Researcher: The target is a Rap1a immunity protein domain-containing protein from an unclassified Synechococcus.

Its sequence is: MRNQSIKTLALLGGLLLATTTAKAENPYDPNSYWFGFTAGAGATLCQSVKAGIISKANGVSVFDGIRESFETDPKITEFKDDFLVAFQILKKSPDCNGVIE

The starting design, a 70-residue minibinder, is: DEDLKIFARKLLEIIQAFKDGKISLKELVKDIKKLGKEMAKDPDARNAIAALKDALPEAVDIFKEVIKEQ

The predicted pose of the binder on its target:
């Protein structure tokens, strides 16, 4: 009985193709997408504040606006929990110090 | 990952437009949300963004690099 957490295409085609199968092994998942969107947008906003491109106050306001969108937009509100998980991770990041409450 | 760089560059373009006074803060939020909905339609981009769940520490350097290009 083998406990393989990765039922990946790599086991069939051989491990030589792991780089090309990485995209195939990560099928689209809307929950993961909206998590990744929030994390990426958040990281970019935090880096923009750190670089002086936008103010801390404006960074906070943009994050608040994005949170409000997940609360009110019926097209994405079902992914509010994914936003919140990403938001919590960003809060712990040193790059987001002072930008996320 | 080139798809993540494209995502980061598009985000920075919107942020830069705000810095340049071309869009308001409300429009900045709206345009970031619109970008999220648009990139969900591109299979390569949406898979790269979804993969951030498992690779965010490694991807942070990509976002830093794009910011430094400005």
């Amino acid at each position: 009985m083998r406990n393989q957490s990765i039922k990946t295409l790599a086991l069939l085609g051989g491990l030589l193709l792991a780089t090309t199968t990485a995209k195939a092994e990560n099928p689209y998942d809307p929950n993961s997408y909206w998590f990744g969107f929030t994390a990426g947008a958040g990281a970019t906003l935090c880096q923009s504040v750190k670089a002086g491109i936008i103010s801390k106050a404006n960074g906070v306001s943009v994050f608040d606006g994005i949170r409000e969108s997940f609360e009110t937009d019926p097209k994405i509100t079902e992914f509010k929990d994914d936003f919140l998980v990403a938001f919590q991770i960003l809060k712990k990041s040193p790059d987001c110090n002072g930008v996320i409450e | 990952d080139e798809d993540l760089k494209i995502f980061a560059r598009k985000l920075l373009e919107i942020i830069q437009a705000f810095k340049d006074g071309k869009i308001s803060l409300k429009e900045l939020v709206k345009d970031i949300k619109k970008l999220g909905k648009e990139m969900a339609k591109d299979p390569d981009a949406r898979n790269a963004i979804a993969a951030l769940k498992d690779a965010l520490p490694e991807a942070v350097d990509i976002f830093k690099e794009v910011i430094k290009e400005q």

Where do they meet?

Modeller: The binder's three helices cover a mostly helical site. The target offers an aromatic patch at Y28, Y33, W34 and F37, small residues at G36, G40 and A41, and aliphatic ones such as L45, V62 and I66. All structures and outcomes here are computed predictions, with no experiment to confirm them.

Researcher: What happens with A40→D and K64→R? Binder A40 rests on target Y33 and hydrogen-bonds to it through the backbone, while K64 touches target Q47 and forms a salt bridge with D95.

Modeller: Predicted binding is greatly reduced, so the starting design remains the current lead. The variant has no reliable placement on the target, and neither change can be singled out.

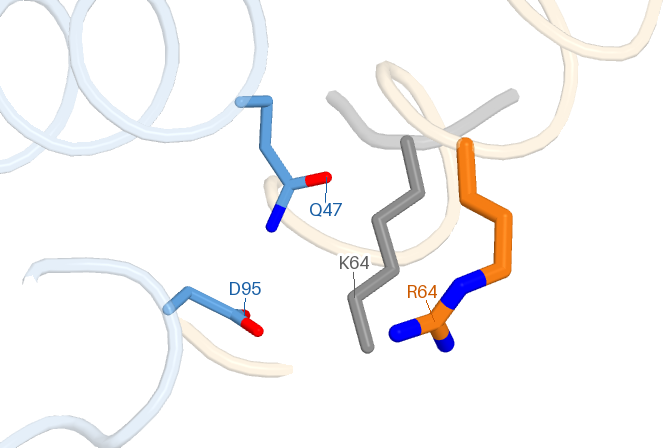
K64→R overlaid on the earlier pose, with the old side chain gray, the new one orange and target Q47 and D95 blue. The close-ups each come from a single predicted structure, whose polar contacts are dashed; the text goes by what most predictions agree on, which may be fewer bonds.

Researcher: And Q16→N? In helix 1, Q16 only grazes target I53.

Modeller: That improves predicted binding and becomes the current lead. The shorter amide also just grazes I53, so the contacts don't explain the gain.

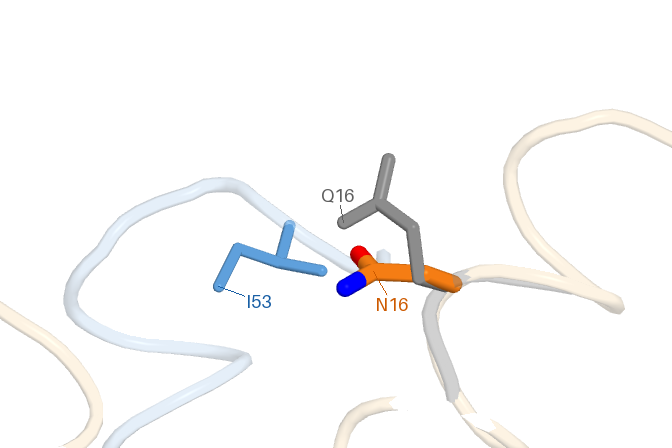
Q16→N beside target I53.

Researcher: What about A40→E with A51→G? A40 in helix 2 lies against target Y33, and A51 in helix 3 has no lasting target contact.

Modeller: Predicted binding is improved, and both changes carry forward. E40 keeps the backbone bond to target Y33, hydrogen-bonds to Y28 and packs against Y28, Y33 and W34. Glutamate plausibly suits this patch because its methylenes can lie against rings while its tip accepts a hydrogen bond. G51 makes no lasting contact, but its contribution can't be separated out.

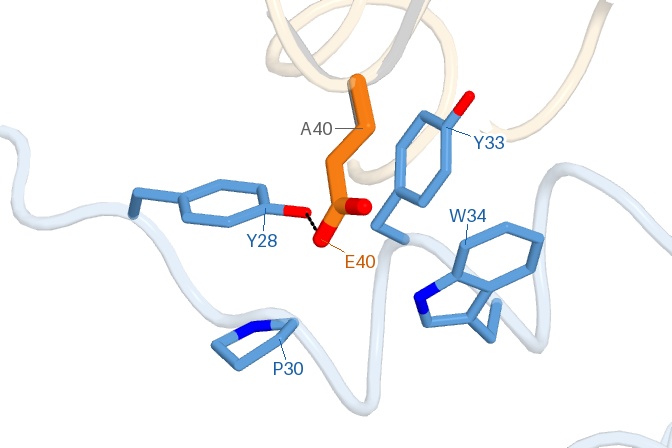
A40→E among target Y28, P30, Y33 and W34.

Researcher: How does I15→A with E40→Q fare? I15 in helix 1 touches target L45 and S48, and E40 sits in the aromatic patch.

Modeller: Predicted binding is sharply reduced, and neither is kept. The binder shifts, with A15 only brushing target I53 and I54. Q40 keeps both hydrogen bonds but packs only against Y33. Losing isoleucine's bulk may unseat helix 1, though either change could contribute.

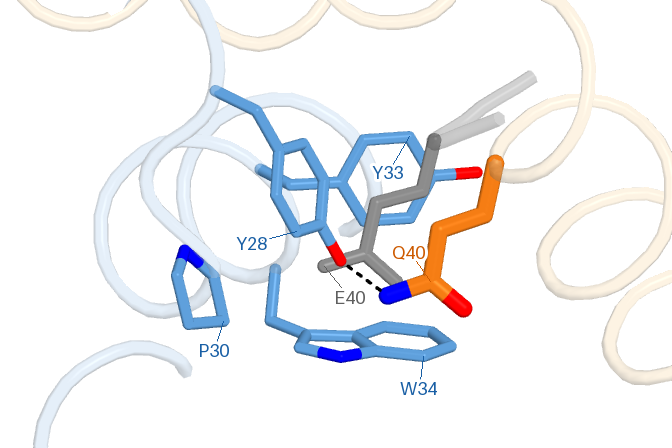
E40→Q with target Y28, P30, Y33 and W34.

Researcher: What does L11→F do? L11 in helix 1 sits against target A41 and T44.

Modeller: It reduces predicted binding, so leucine stays. F11 keeps those contacts and adds target L45. Touching more need not mean fitting better, and a rigid ring may sit awkwardly so near the target helix.

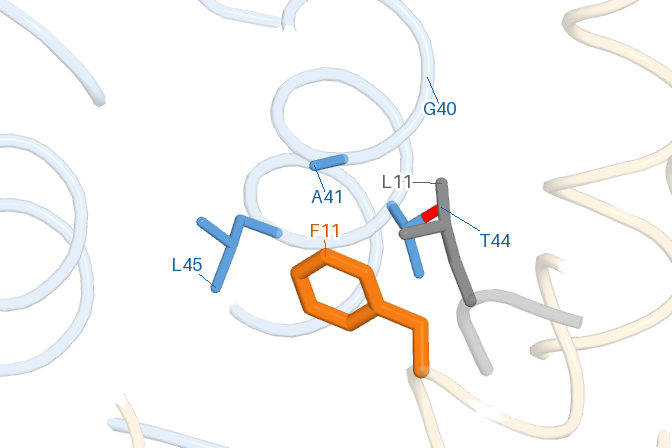
L11→F facing target G40, A41, T44 and L45.

Researcher: Suppose I15→S comes with E40→D, altering the residues that meet target L45 and S48 and the aromatic patch?

Modeller: Predicted binding is greatly reduced, and the current lead stands. No dependable pose emerges. Serine removes hydrophobic bulk and aspartate has less reach than glutamate, so either could be responsible.

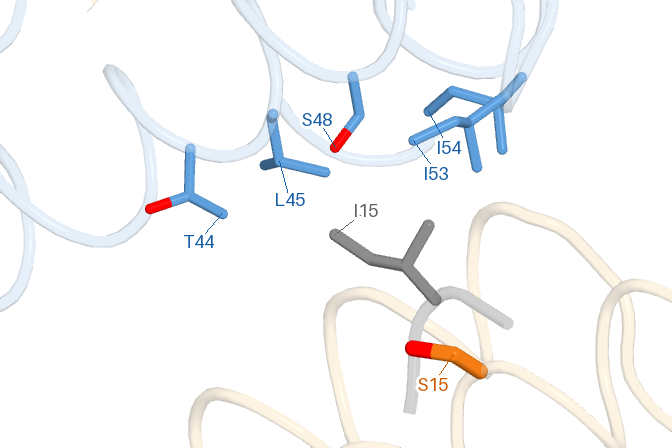
I15→S overlaid on the earlier pose, near target L45, S48, I53 and I54.

Researcher: And E40→A with K64→F? E40 bonds to target Y28 and Y33, while K64 in helix 3 touches target Q47.

Modeller: This variant has much reduced predicted binding and is dropped. The binder moves, and neither new residue holds a target contact. Alanine at 40 is compatible with the starting pose, which casts suspicion on F64, but the pair doesn't isolate it.

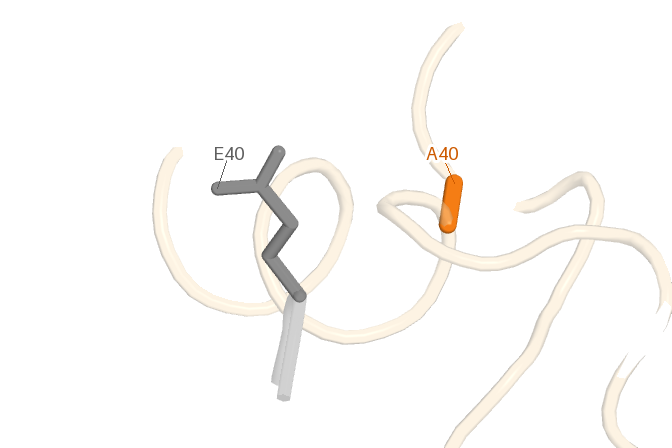
E40→A with the old binder overlaid on the new pose and no target residue near enough to draw.

Researcher: What about L25→I? In helix 2, L25 lies against target N58 and S61.

Modeller: Predicted binding improves, making this the current lead. I25 touches the same residues. Its branch nearer the backbone may fit that surface better, though the contacts alone show no reason.

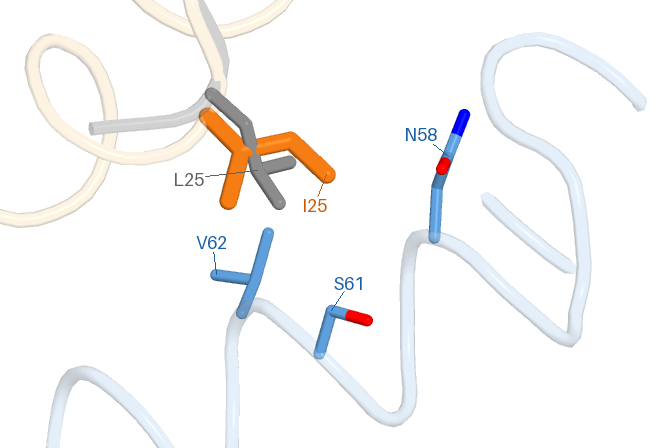
L25→I beside target N58, S61 and V62.

Researcher: Along that helix, I32 touches target F37, L45 and I66. What comes of I32→M?

Modeller: A large reduction in predicted binding, so isoleucine stays. The pose changes, M32 has no stable target contact, and binder K33 loses its hydrogen bond to target S69. This hydrophobic cluster probably needs a compact, branched shape that flexible methionine can't supply.

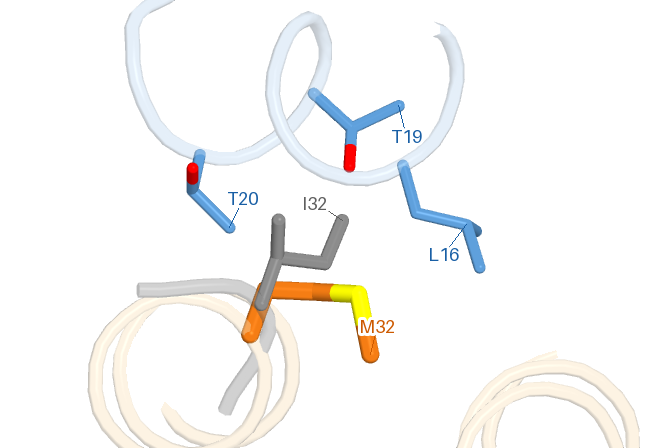
I32→M with the old binder overlaid on the new pose, near target L16, T19 and T20.

Researcher: How about I25→L with R46→L? I25 meets target N58 and S61, and R46 in helix 3 lies on target Y28 and Y33.

Modeller: Predicted binding is reduced, and neither carries forward. L25 keeps its partners, but L46 touches only Y28. Binder I32 also loses target L45 and I66, and K33 loses its bond to S69. Undoing the favorable isoleucine could account for the drop, so the cost of replacing arginine is uncertain.

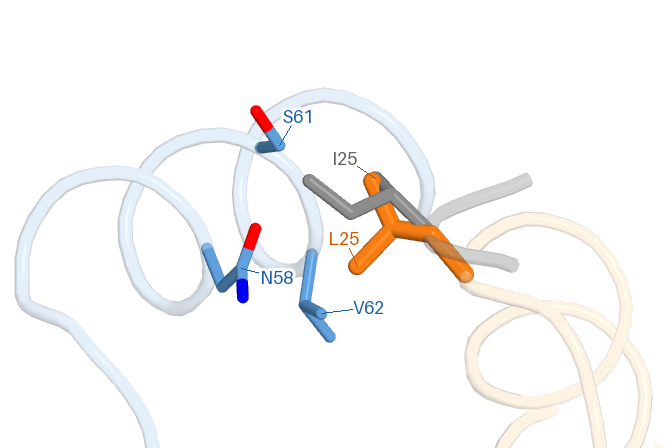
I25→L beside target N58, S61 and V62.

Researcher: What of E40→L alone? The glutamate contacts target Y28, Y33 and W34.

Modeller: Leucine reduces predicted binding and isn't kept. It still packs against Y28 and Y33 and retains the backbone bond, but the Y28 hydrogen bond and W34 contact disappear. That suggests hydrophobic packing supplies only part of what this patch favors.

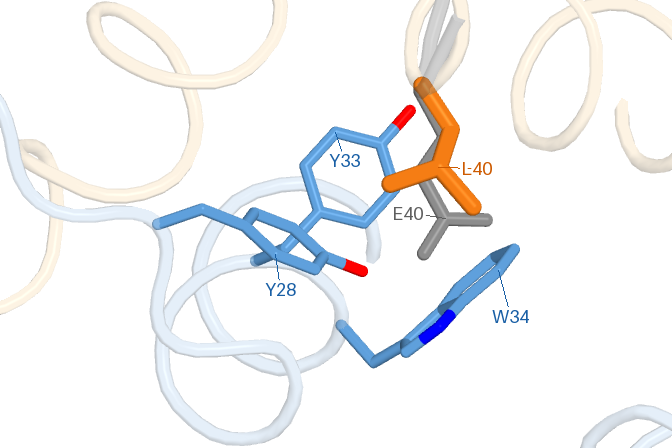
E40→L with the old binder overlaid on the new pose, near target Y28, Y33 and W34.

Researcher: And L11→K, where leucine meets target A41 and T44?

Modeller: Predicted binding is severely reduced, leaving the current lead in place. The variant can't be positioned with confidence. A likely reason is the cost of burying a charge against small, uncharged residues.

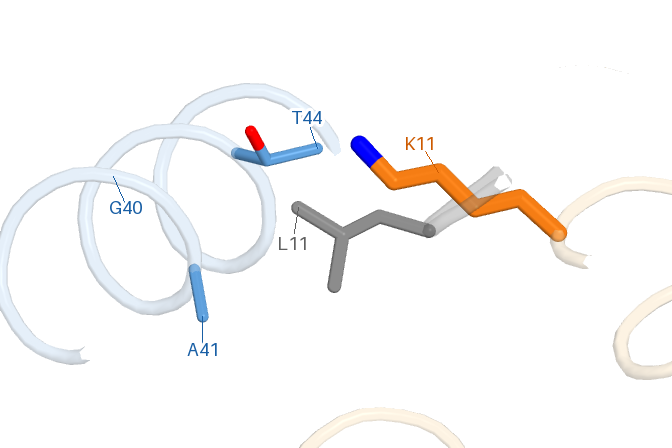
L11→K overlaid on the earlier pose, facing target G40, A41 and T44.

Researcher: What about L11→Y with V29→W? L11 touches target A41 and T44, and V29 in helix 2 touches target V62, G65 and I66.

Modeller: Together they greatly reduce predicted binding, and both are dropped. Y11 adds target L45 and a hydrogen bond to the A41 backbone. W29 bonds to the backbone of target S61 and keeps G65, but loses V62 and I66. Binder I15 also leaves target L45 and S48. The large rings may disrupt more packing than their bonds repay, though their separate effects are unknown.

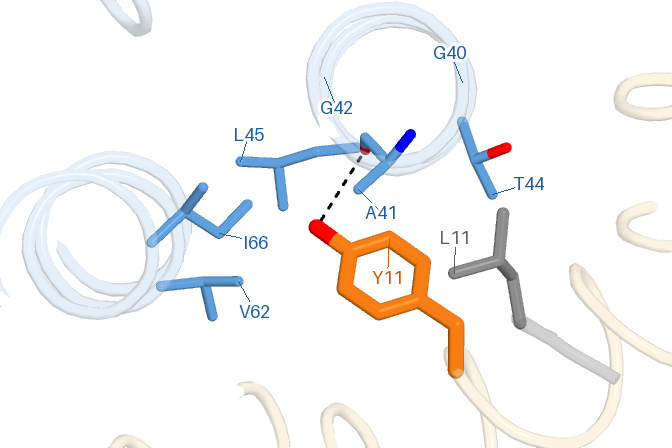
L11→Y with target residues including A41, T44, L45, V62 and I66.

Researcher: F7 in helix 1 rests on target F37 and G40. How does F7→Y do?

Modeller: Predicted binding is reduced, so phenylalanine remains. Y7 keeps that packing and hydrogen-bonds to the target backbone at F37 and A41, yet binder V29 and I32 both lose target I66. Accommodating the hydroxyl may loosen helix 2's fit.

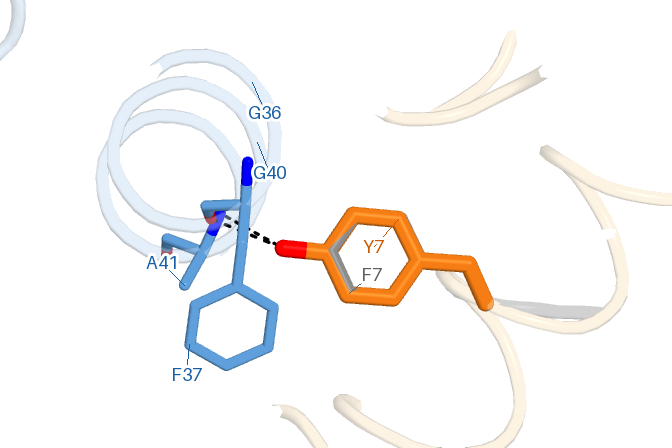
F7→Y against target G36, F37, G40 and A41.

Researcher: What happens with E40→Y, given glutamate's contacts with target Y28, Y33 and W34?

Modeller: Predicted binding is essentially unchanged, and the current lead keeps E40. Y40 lies against target P30 and Y33 and retains the backbone bond, while giving up Y28 and W34. The new arrangement seems to roughly offset the loss.

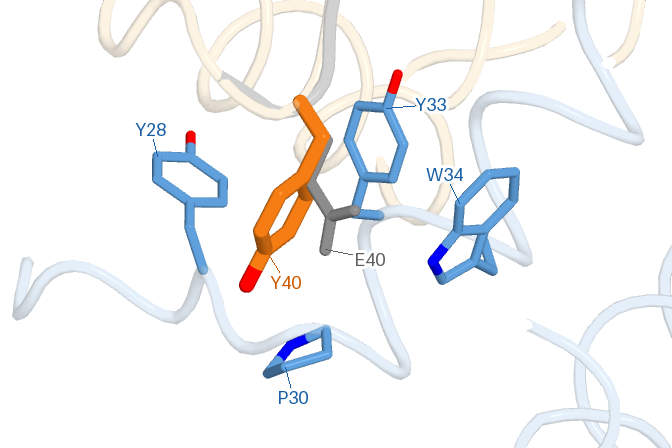
E40→Y among target Y28, P30, Y33 and W34.

Researcher: And M39→K? This helix 2 methionine only skims target Y33.

Modeller: The change reduces predicted binding and is set aside. K39 skims Y33 too, but binder I32 loses target L45 and I66, and K33 loses its S69 bond, despite a salt bridge gained between binder K64 and target D95. The effect may be indirect, through how the binder's helices pack together.

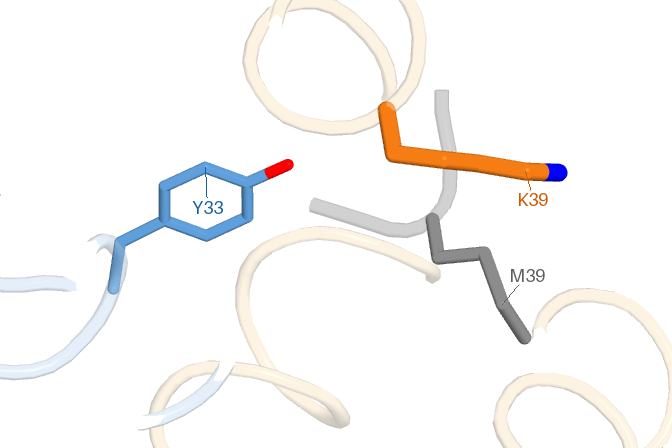
M39→K near target Y33.

Researcher: What about E40→F, replacing the glutamate that bonds to target Y28 and touches Y33 and W34?

Modeller: Predicted binding is reduced, so E40 stays. Like tyrosine, F40 meets target P30 and Y33 and keeps the backbone bond, but here binder K33 loses target S69 and F70. Since tyrosine holds level while phenylalanine and leucine fall short, a polar tip probably helps.

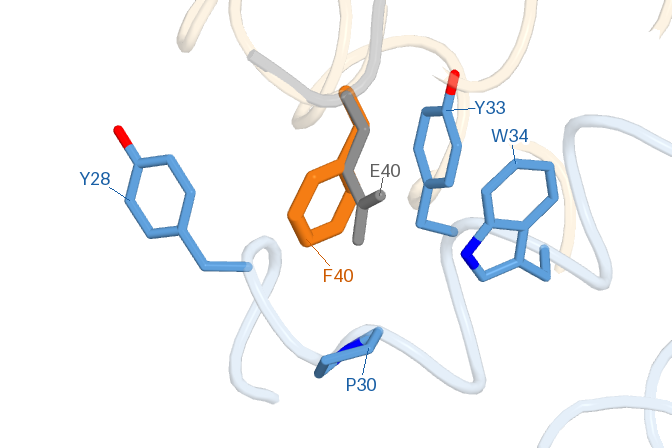
E40→F among target Y28, P30, Y33 and W34.

Researcher: Which design comes out best overall?

Modeller: The one carrying Q16→N, L25→I, A40→E and A51→G, whose predicted binding is greatly improved over the start.

Its sequence is: DEDLKIFARKLLEIINAFKDGKISIKELVKDIKKLGKEMEKDPDARNAIAGLKDALPEAVDIFKEVIKEQ

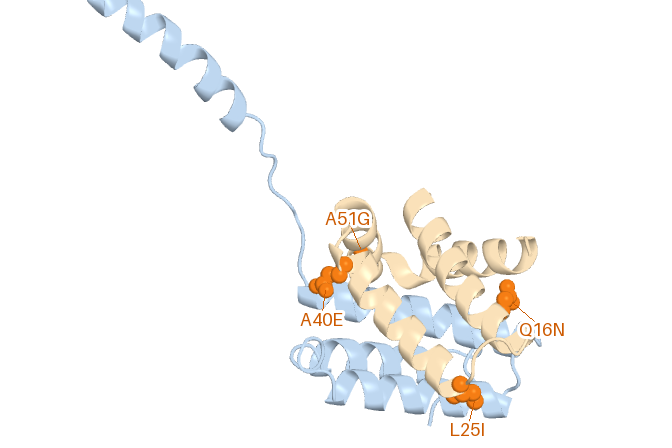
The final complex, with the target pale blue, the binder pale orange and side chains that differ from the start as orange spheres.

Researcher: So what does this target want from a binder?

Modeller: The predictions favor a closely fitted hydrophobic face: binder F7 against target F37 and G40, L11 against A41 and T44, I25 against N58 and S61, and I32 among F37, L45 and I66. Keeping binder I15 and V29 also looks favorable, though that evidence comes from paired changes. Binder K33 and K37 form salt bridges with target D73, but no variant tests them.

At the aromatic patch, the predictions favor a long side chain with a polar tip at binder position 40, either glutamate or tyrosine. They disfavor leucine or phenylalanine there, a ring or lysine at 11, tyrosine at 7, methionine at 32 and lysine at 39. An added hydrogen bond or salt bridge is not expected to help when it comes at the expense of the central packing.